Design review of a minibinder against a streptococcal peptidase C51 domain

This site on a Peptidase C51 domain-containing protein from Streptococcus posed a mixed chemical problem. A binder had to cover a loop of nonpolar and aromatic side chains while accommodating its polar backbone and the acidic residues nearby.

Target sequence: MTTQKQLLDKLESVVNQRLTVPTNPYGGQCVALIDNILQYQGLYKLNFSYVNAIDCLDRAASLGLKVTGFNGANNPPVGAVFVSNCLPYHEFGHIGFVVAHNADGTVTTIEQNIDSNADALYNGGWTRKVIRNLSSDGTFSYVNWQAPAQQMLGWFELPFDNDTPQPAEEKVNLRLLA

Starting sequence of the 71-residue minibinder: MTYKERMKEAVRSLDMKAFRQVLREFYAQLRAESGDYSEAALWAEPSPEEIEAAILYLELARKIMASANAQ

Computed backbone of the complex, before any changes:
């Protein structure tokens, strides 16, 4: 069983790399990050191959993971995997890891395929550590990155061994704003 | 039934899986009709139909959340 620290350390180690999986010959897609980390790094044996990001909440539920929908007032905890809706641009969705809650109310994420490269369908992007803001209407926008805002749908949580909690400024707390 | 009608039916039925299937068909048809699978096509100005699909998806998501929270 994996500790939260082990997950977060692994995620930090792959920032600015292009992660691939054996089941996707192109690599660099947002789900390729999730599948690589959760299936191929020895931390878990959770299979997210052959699924679009938009469908990953259902896949997580089928794997026995705790799935939570966004309700306007809640927030994905550190260590969770968020799923967002990219309409009206495309139907595939987007997915990434929440790695910190920041003191100003923003969150830090690690996610892949936000680089707008010329061949995004085949080559994707790179894993990037970025800052996002989640509004009560579900708008999940980038603070320090140039890409379109998305709509938060929900997240799933991973099982962890007992671990030292994240420092208070990074830990999920009661959200006072909706 | 049109894609819009099928989306509205999925909203009435609180059926996100059905809604996402209609979305996949809708976008696949748009790409097939245009023949353009480039990144630029993904970020092109959305049509009114695509904007309406986004509005309906948000409505469905909010209704499912409201239903789950009411327990």
């Amino acid at each position: 069983m994996t500790t939260q620290k082990q997950l977060l350390d692994k995620l930090e180690s792959v920032v600015n790399q292009r992660l691939t999986v054996p089941t996707n010959p192109y690599g660099g897609q947002c789900v390729a990050l999730i599948d690589n980390i959760l299936q191929y790094q020895g931390l878990y044996k959770l299979n997210f191959s052959y699924v679009n990001a938009i469908d990953c909440l259902d896949r997580a539920a089928s794997l026995g993971l705790k799935v939570t929908g966004f309700n306007g007032a809640n927030n994905p905890p550190v260590g969770a995997v968020f799923v967002s809706n990219c309409l009206p641009y495309h139907e595939f969705g987007h997915i990434g890891f929440v790695v910190a809650h920041n003191a100003d109310g923003t969150v830090t994420t690690i996610e892949q395929n936000i680089d707008s490269n010329a061949d995004a369908l085949y080559n994707g992007g790179w894993t990037r550590k970025v800052i996002r803001n989640l509004s009560s209407d579900g708008t999940f926008s980038y603070v320090n990155w140039q890409a379109p805002a998305q709509q938060m749908l929900g997240w799933f949580e991973l099982p962890f061994d007992n671990d030292t909690p994240q420092p208070a400024e990074e830990k999920v707390n009661l959200r006072l704003l909706a | 039934m049109t894609y819009k009608e099928r989306m509205k039916e999925a909203v009435r039925s609180l059926d996100m899986k059905a809604f996402r299937q209609v979305l996949r068909e809708f976008y696949a048809q748009l790409r097939a009709e245009s023949g353009d699978y480039s990144e630029a096509a993904l970020w092109a100005e959305p049509s009114p139909e695509e904007i309406e699909a986004a509005i309906l998806y948000l409505e469905l998501a909010r209704k499912i959340m409201a239903s789950a929270n009411a327990q």

All structures were predicted, and every verdict on binding was computed from those models rather than measured.

In the starting model, binder helix 2 laid L23 and Y27 against target L87, with Y27 also touching target H90 and E91 and hydrogen bonding to the backbone of target P88. On the same helix, R20 formed salt bridges with target D55 and D58, R24 with D55, and R31 with E91. Binder W43 on helix 3, P46 in the following loop, and A54 and Y57 on helix 4 also lay against this target loop. Each variant was compared with the incumbent, the best design up to that point, and all swaps were in the binder.

The L23M/Y27F/R31K variant looked like a worse binder than the incumbent in the prediction. It altered three helix 2 residues facing the target loop, removing the hydroxyl available to target P88 and shortening the partner of target E91. The variant could not be placed reliably, so its new contacts were unknown and no single swap could be blamed.

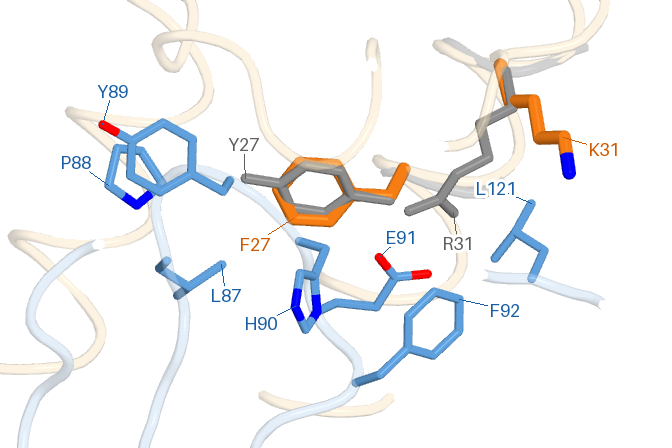
Y27F and R31K are overlaid on the earlier pose near target L87, P88, E91 and F92, with old side chains gray, new ones orange and target residues blue. Only one of the repeated predictions is pictured each time, with dashes for its possible hydrogen bonds; only those that persist from model to model count as bonds in the text.

When Y27F alone was introduced, binding was predicted to weaken. Phenylalanine kept the ring that had rested on target L87, H90 and E91, but lacked the hydroxyl needed to bond with the P88 backbone. No dependable pose emerged, suggesting that the starting design relied on that polar anchor.

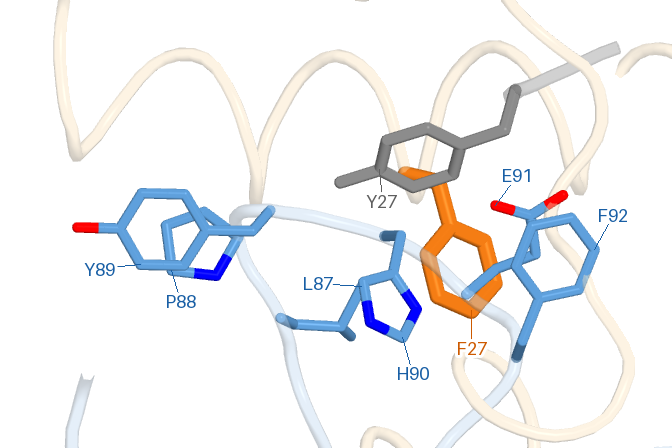
Y27F is overlaid on the earlier pose beside target residues L87 through F92.

Applied to this binder, N69D was predicted to be detrimental to binding. Binder N69, near the end of helix 4, had made no consistent contact with the target, and the more acidic variant had no reliable placement. The contacts did not explain the loss.

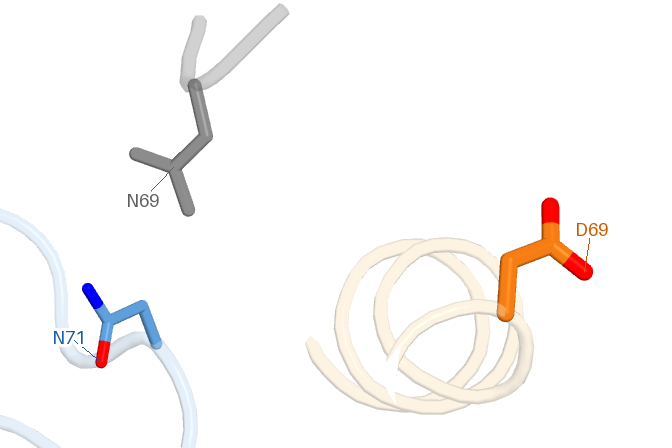
N69D is overlaid on the earlier pose near target N71.

Next R62D was examined, and modelled binding was diminished by it. This helix 4 arginine had hydrogen bonded to the backbone of target D137. A short, negative aspartate would probably lose that reach and might be repelled by the target's acid, although its position remained uncertain.

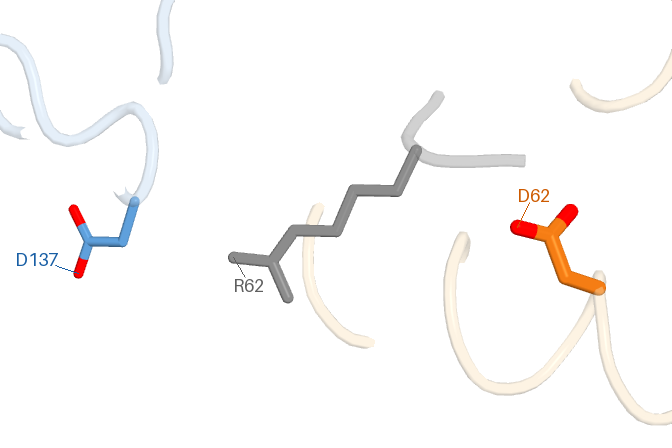
R62D is overlaid on the earlier pose near target D137.

It seemed that R20Q/P46A/E50Y left predicted affinity lower. Binder R20 had touched target I54 and paired with D55 and D58, binder P46 had rested on target P88 and Y89, and binder E50 had only grazed P88. With no trustworthy pose, the lost positive charge, the missing proline ring and the added bulk all remained possible causes.

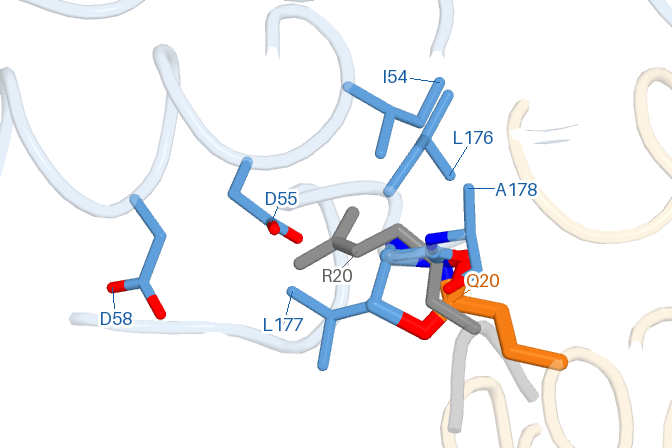
R20Q is shown with target residues including I54, D55 and D58.

The R20V/R31S/Y57L variant was modelled as a worse binder than the incumbent. It removed two arginines that had paired with target acids, along with the helix 4 ring that had covered target I54, N85, L87 and L153. Its placement was unresolved, but the smaller, neutral replacements plausibly sacrificed both charge pairing and buried surface.

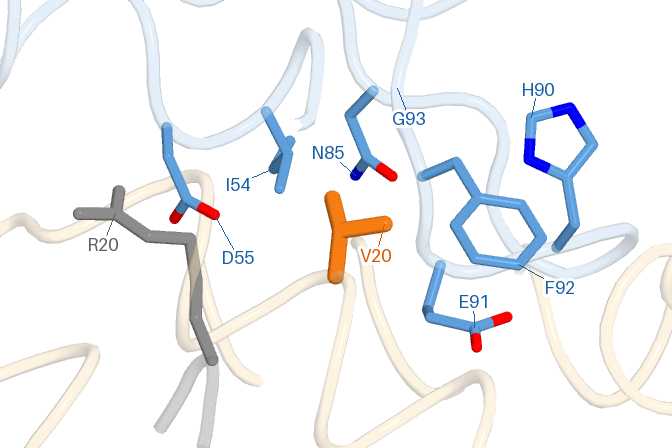
R20V is overlaid on the earlier pose with target residues including I54 and D55.

With R31H introduced, binding was expected to weaken. Binder R31 had bridged to target E91 while lying against F92, and the variant gave no convincing complex. Histidine is shorter and mostly uncharged at neutral pH, so this isolated swap suggested a need for reach, positive charge or both.

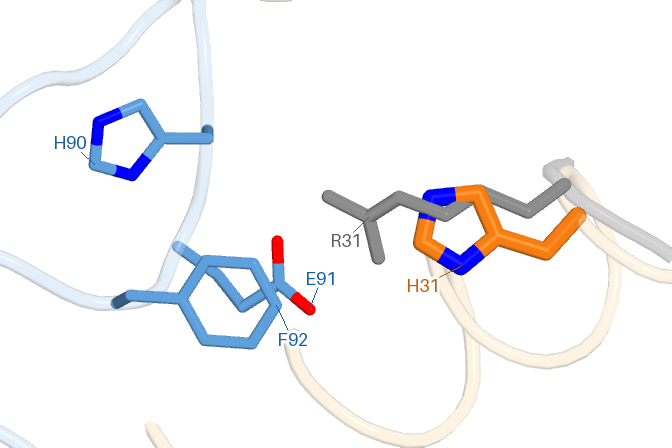
R31H is overlaid on the earlier pose beside target H90, E91 and F92.

Y27R/E50D/Y57W was predicted to be detrimental to binding. It put a charge where the binder's ring had met target L87, shortened the acid near target P88, and enlarged the ring facing target L87 and L153. A poor fit to that nonpolar patch was a reasonable inference, though no reliable pose confirmed it. The starting design remained the incumbent.

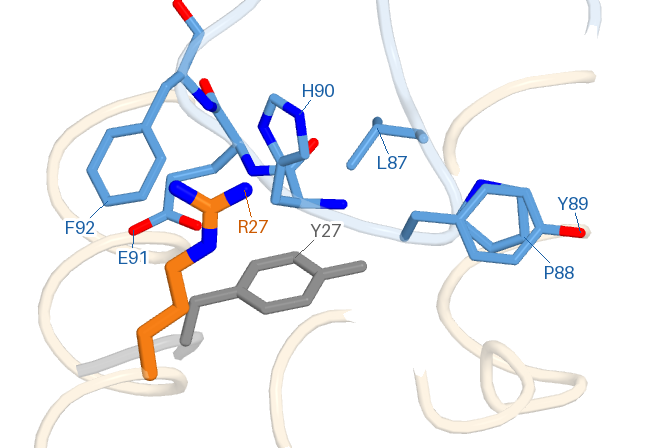
Y27R is overlaid on the earlier pose beside target residues L87 through F92.

When E50Q was examined, computed binding was enhanced. The helix 4 glutamate had merely brushed target P88, whereas glutamine hydrogen bonded to its backbone. An amide can donate a hydrogen bond to a carbonyl and a charged carboxylate cannot, which probably explained the gain, even though the bond from binder R62 to target D137 disappeared. This variant became the incumbent.

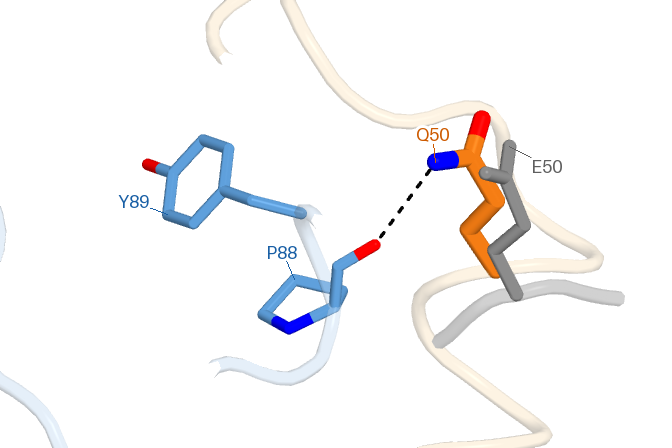
E50Q is shown beside target P88 and Y89.

L23F/S38Q/E39Q appeared to leave predicted affinity far lower. Binder L23 had met target L87, loop residue S38 had skimmed target A118, and E39 on helix 3 had rested against target N117 and A118. Crowding by phenylalanine or a disturbance around helix 3 could have been responsible, but the variant could not be positioned with confidence.

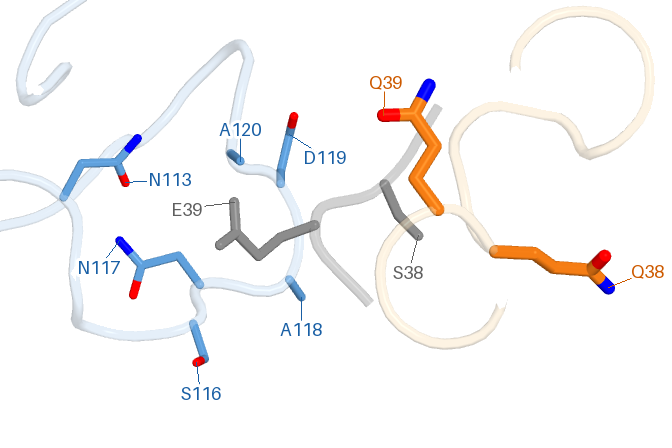
E39Q and S38Q are overlaid on the earlier pose near target N117, A118 and A120.

The R31K/W43I/A53L variant looked like a far worse binder in the prediction. Lysine kept the charge facing target E91 but changed its geometry, isoleucine removed the broad ring that had covered target Y89, H90 and P148, and leucine added bulk where alanine had just reached target L87. Any of these might have spoiled the fit, and no dependable pose distinguished them.

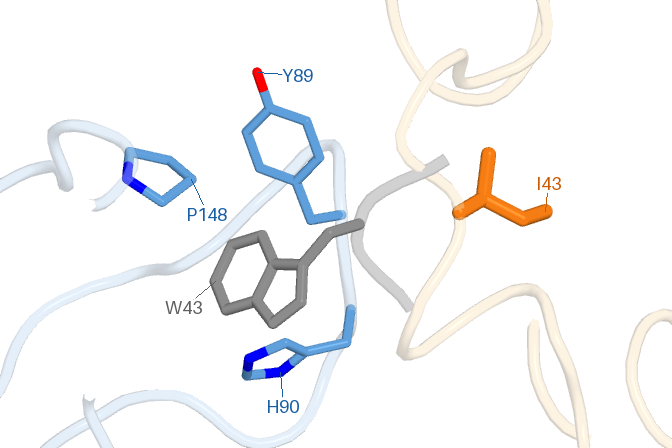
W43I is shown with target Y89, H90 and P148.

When L42M/Q50A/A61Y was introduced, predicted binding stayed about the same. On binder helix 3, methionine touched target H90 as leucine had. On helix 4, alanine gave up the hydrogen bond to target P88, while Y61 newly lay against target L153 and bonded to its backbone. Binder I51 also gained contact with target P88. Gains and losses may have cancelled, and the incumbent was retained.

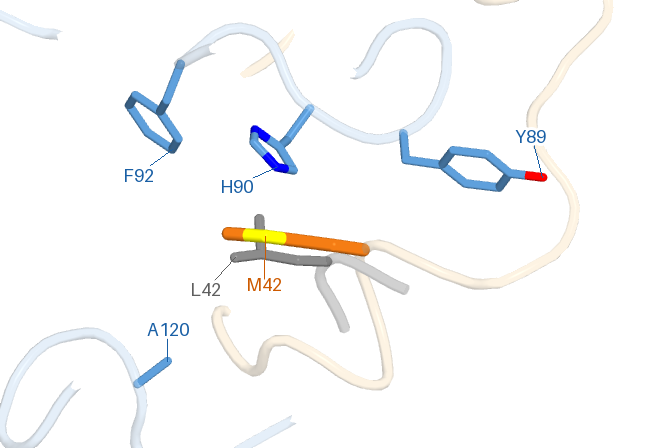
L42M is shown with target Y89, H90, F92 and A120.

Applied to the incumbent carrying Q50, Y27F was predicted to be strongly beneficial, and it was kept. The ring lost its contact and hydrogen bond with target P88, retained L87, H90 and E91, and gained Y89, while binder W43 reached target C86. The same swap had hurt the starting design, which differed only at position 50. Binder Q50 had probably made the hydroxyl dispensable by satisfying the target backbone itself, freeing the ring to settle differently.

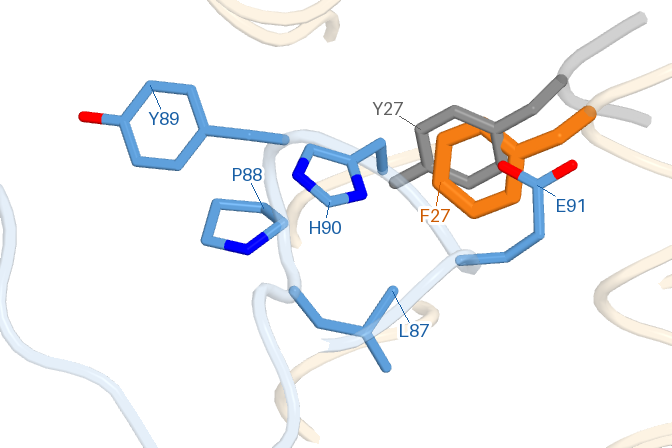
Y27F is shown with target L87, P88, Y89, H90 and E91.

Next L30K/A61H/S67V was examined, and modelled binding was enhanced. Where binder A61 had made no lasting contact, histidine bonded to the backbone of target F70 and leaned on L153. Binder R20 gained contact with target I54 and binder M65 with target G69, while W43 lost target C86. Binder positions 30 and 67 had no steady partner before or after, making H61 the likeliest contributor, although it was not isolated. All three swaps were carried forward.

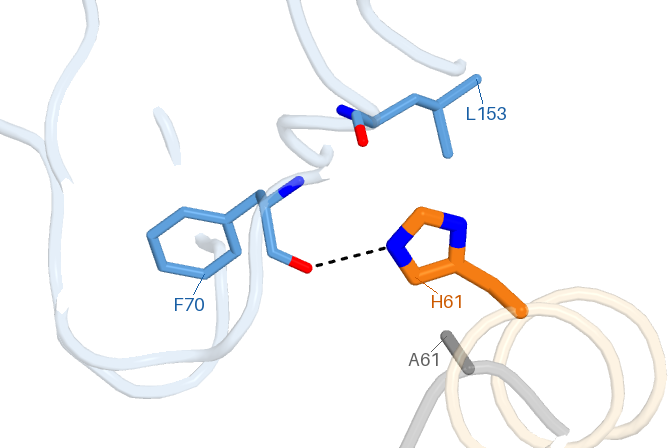
A61H is shown with target F70 and L153.

It seemed that Y3F/I55A/N69D left predicted affinity higher, and this variant became the incumbent. Binder position 3 on helix 1 and position 55 on helix 4 made no consistent target contact either way, and D69 only grazed target N71, as asparagine had. The contacts did not explain the gain, or why N69D was acceptable here after hurting the starting design.

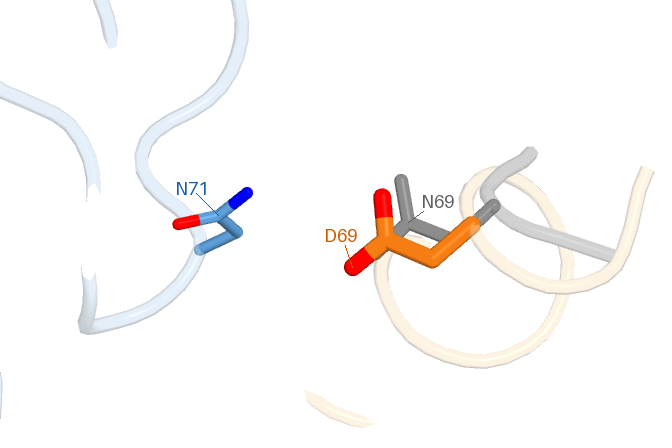
N69D is shown near target N71.

The best design overall combined Y3F/Y27F/L30K/E50Q/I55A/A61H/S67V/N69D. Its interface was modelled with confidence, and it was predicted to bind far better than the start.

Final sequence: MTFKERMKEAVRSLDMKAFRQVLREFFAQKRAESGDYSEAALWAEPSPEQIEAAALYLELHRKIMAVADAQ

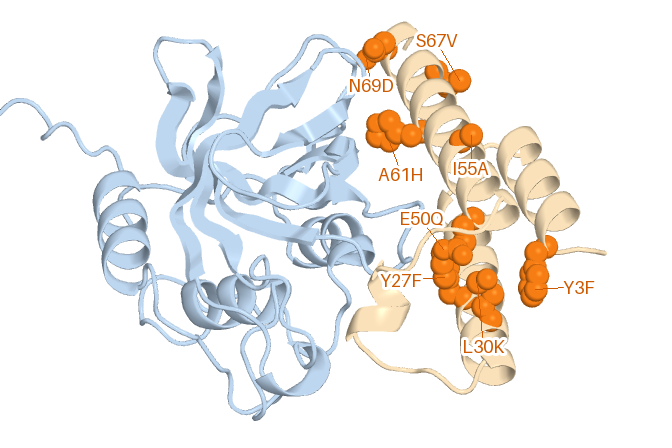
The final complex is shown with the target pale blue, the binder pale orange and side chains that differ from the start as orange spheres.

The predictions favored nonpolar cover for the target loop from L87 to F92, supplied by binder L23, F27, L42, W43, P46, A54 and Y57, together with a hydrogen bond donor for the backbone of target P88. Glutamine at binder position 50 filled that role, and phenylalanine at 27 was favored only once it was present. Around this core, the models kept long, positive side chains at binder positions 20, 24 and 31 facing target D55, D58 and E91, with the most direct evidence for R31. On helix 4, they favored arginine over aspartate at 62 and, more tentatively, a ring capable of hydrogen bonding at 61 beside target L153. They disfavored stripping away the interface arginines or, without compensating contacts, leaving target P88 with no donor. Shrinking binder W43 or enlarging L23 or A53 also looked risky, though those swaps were seen only in combinations.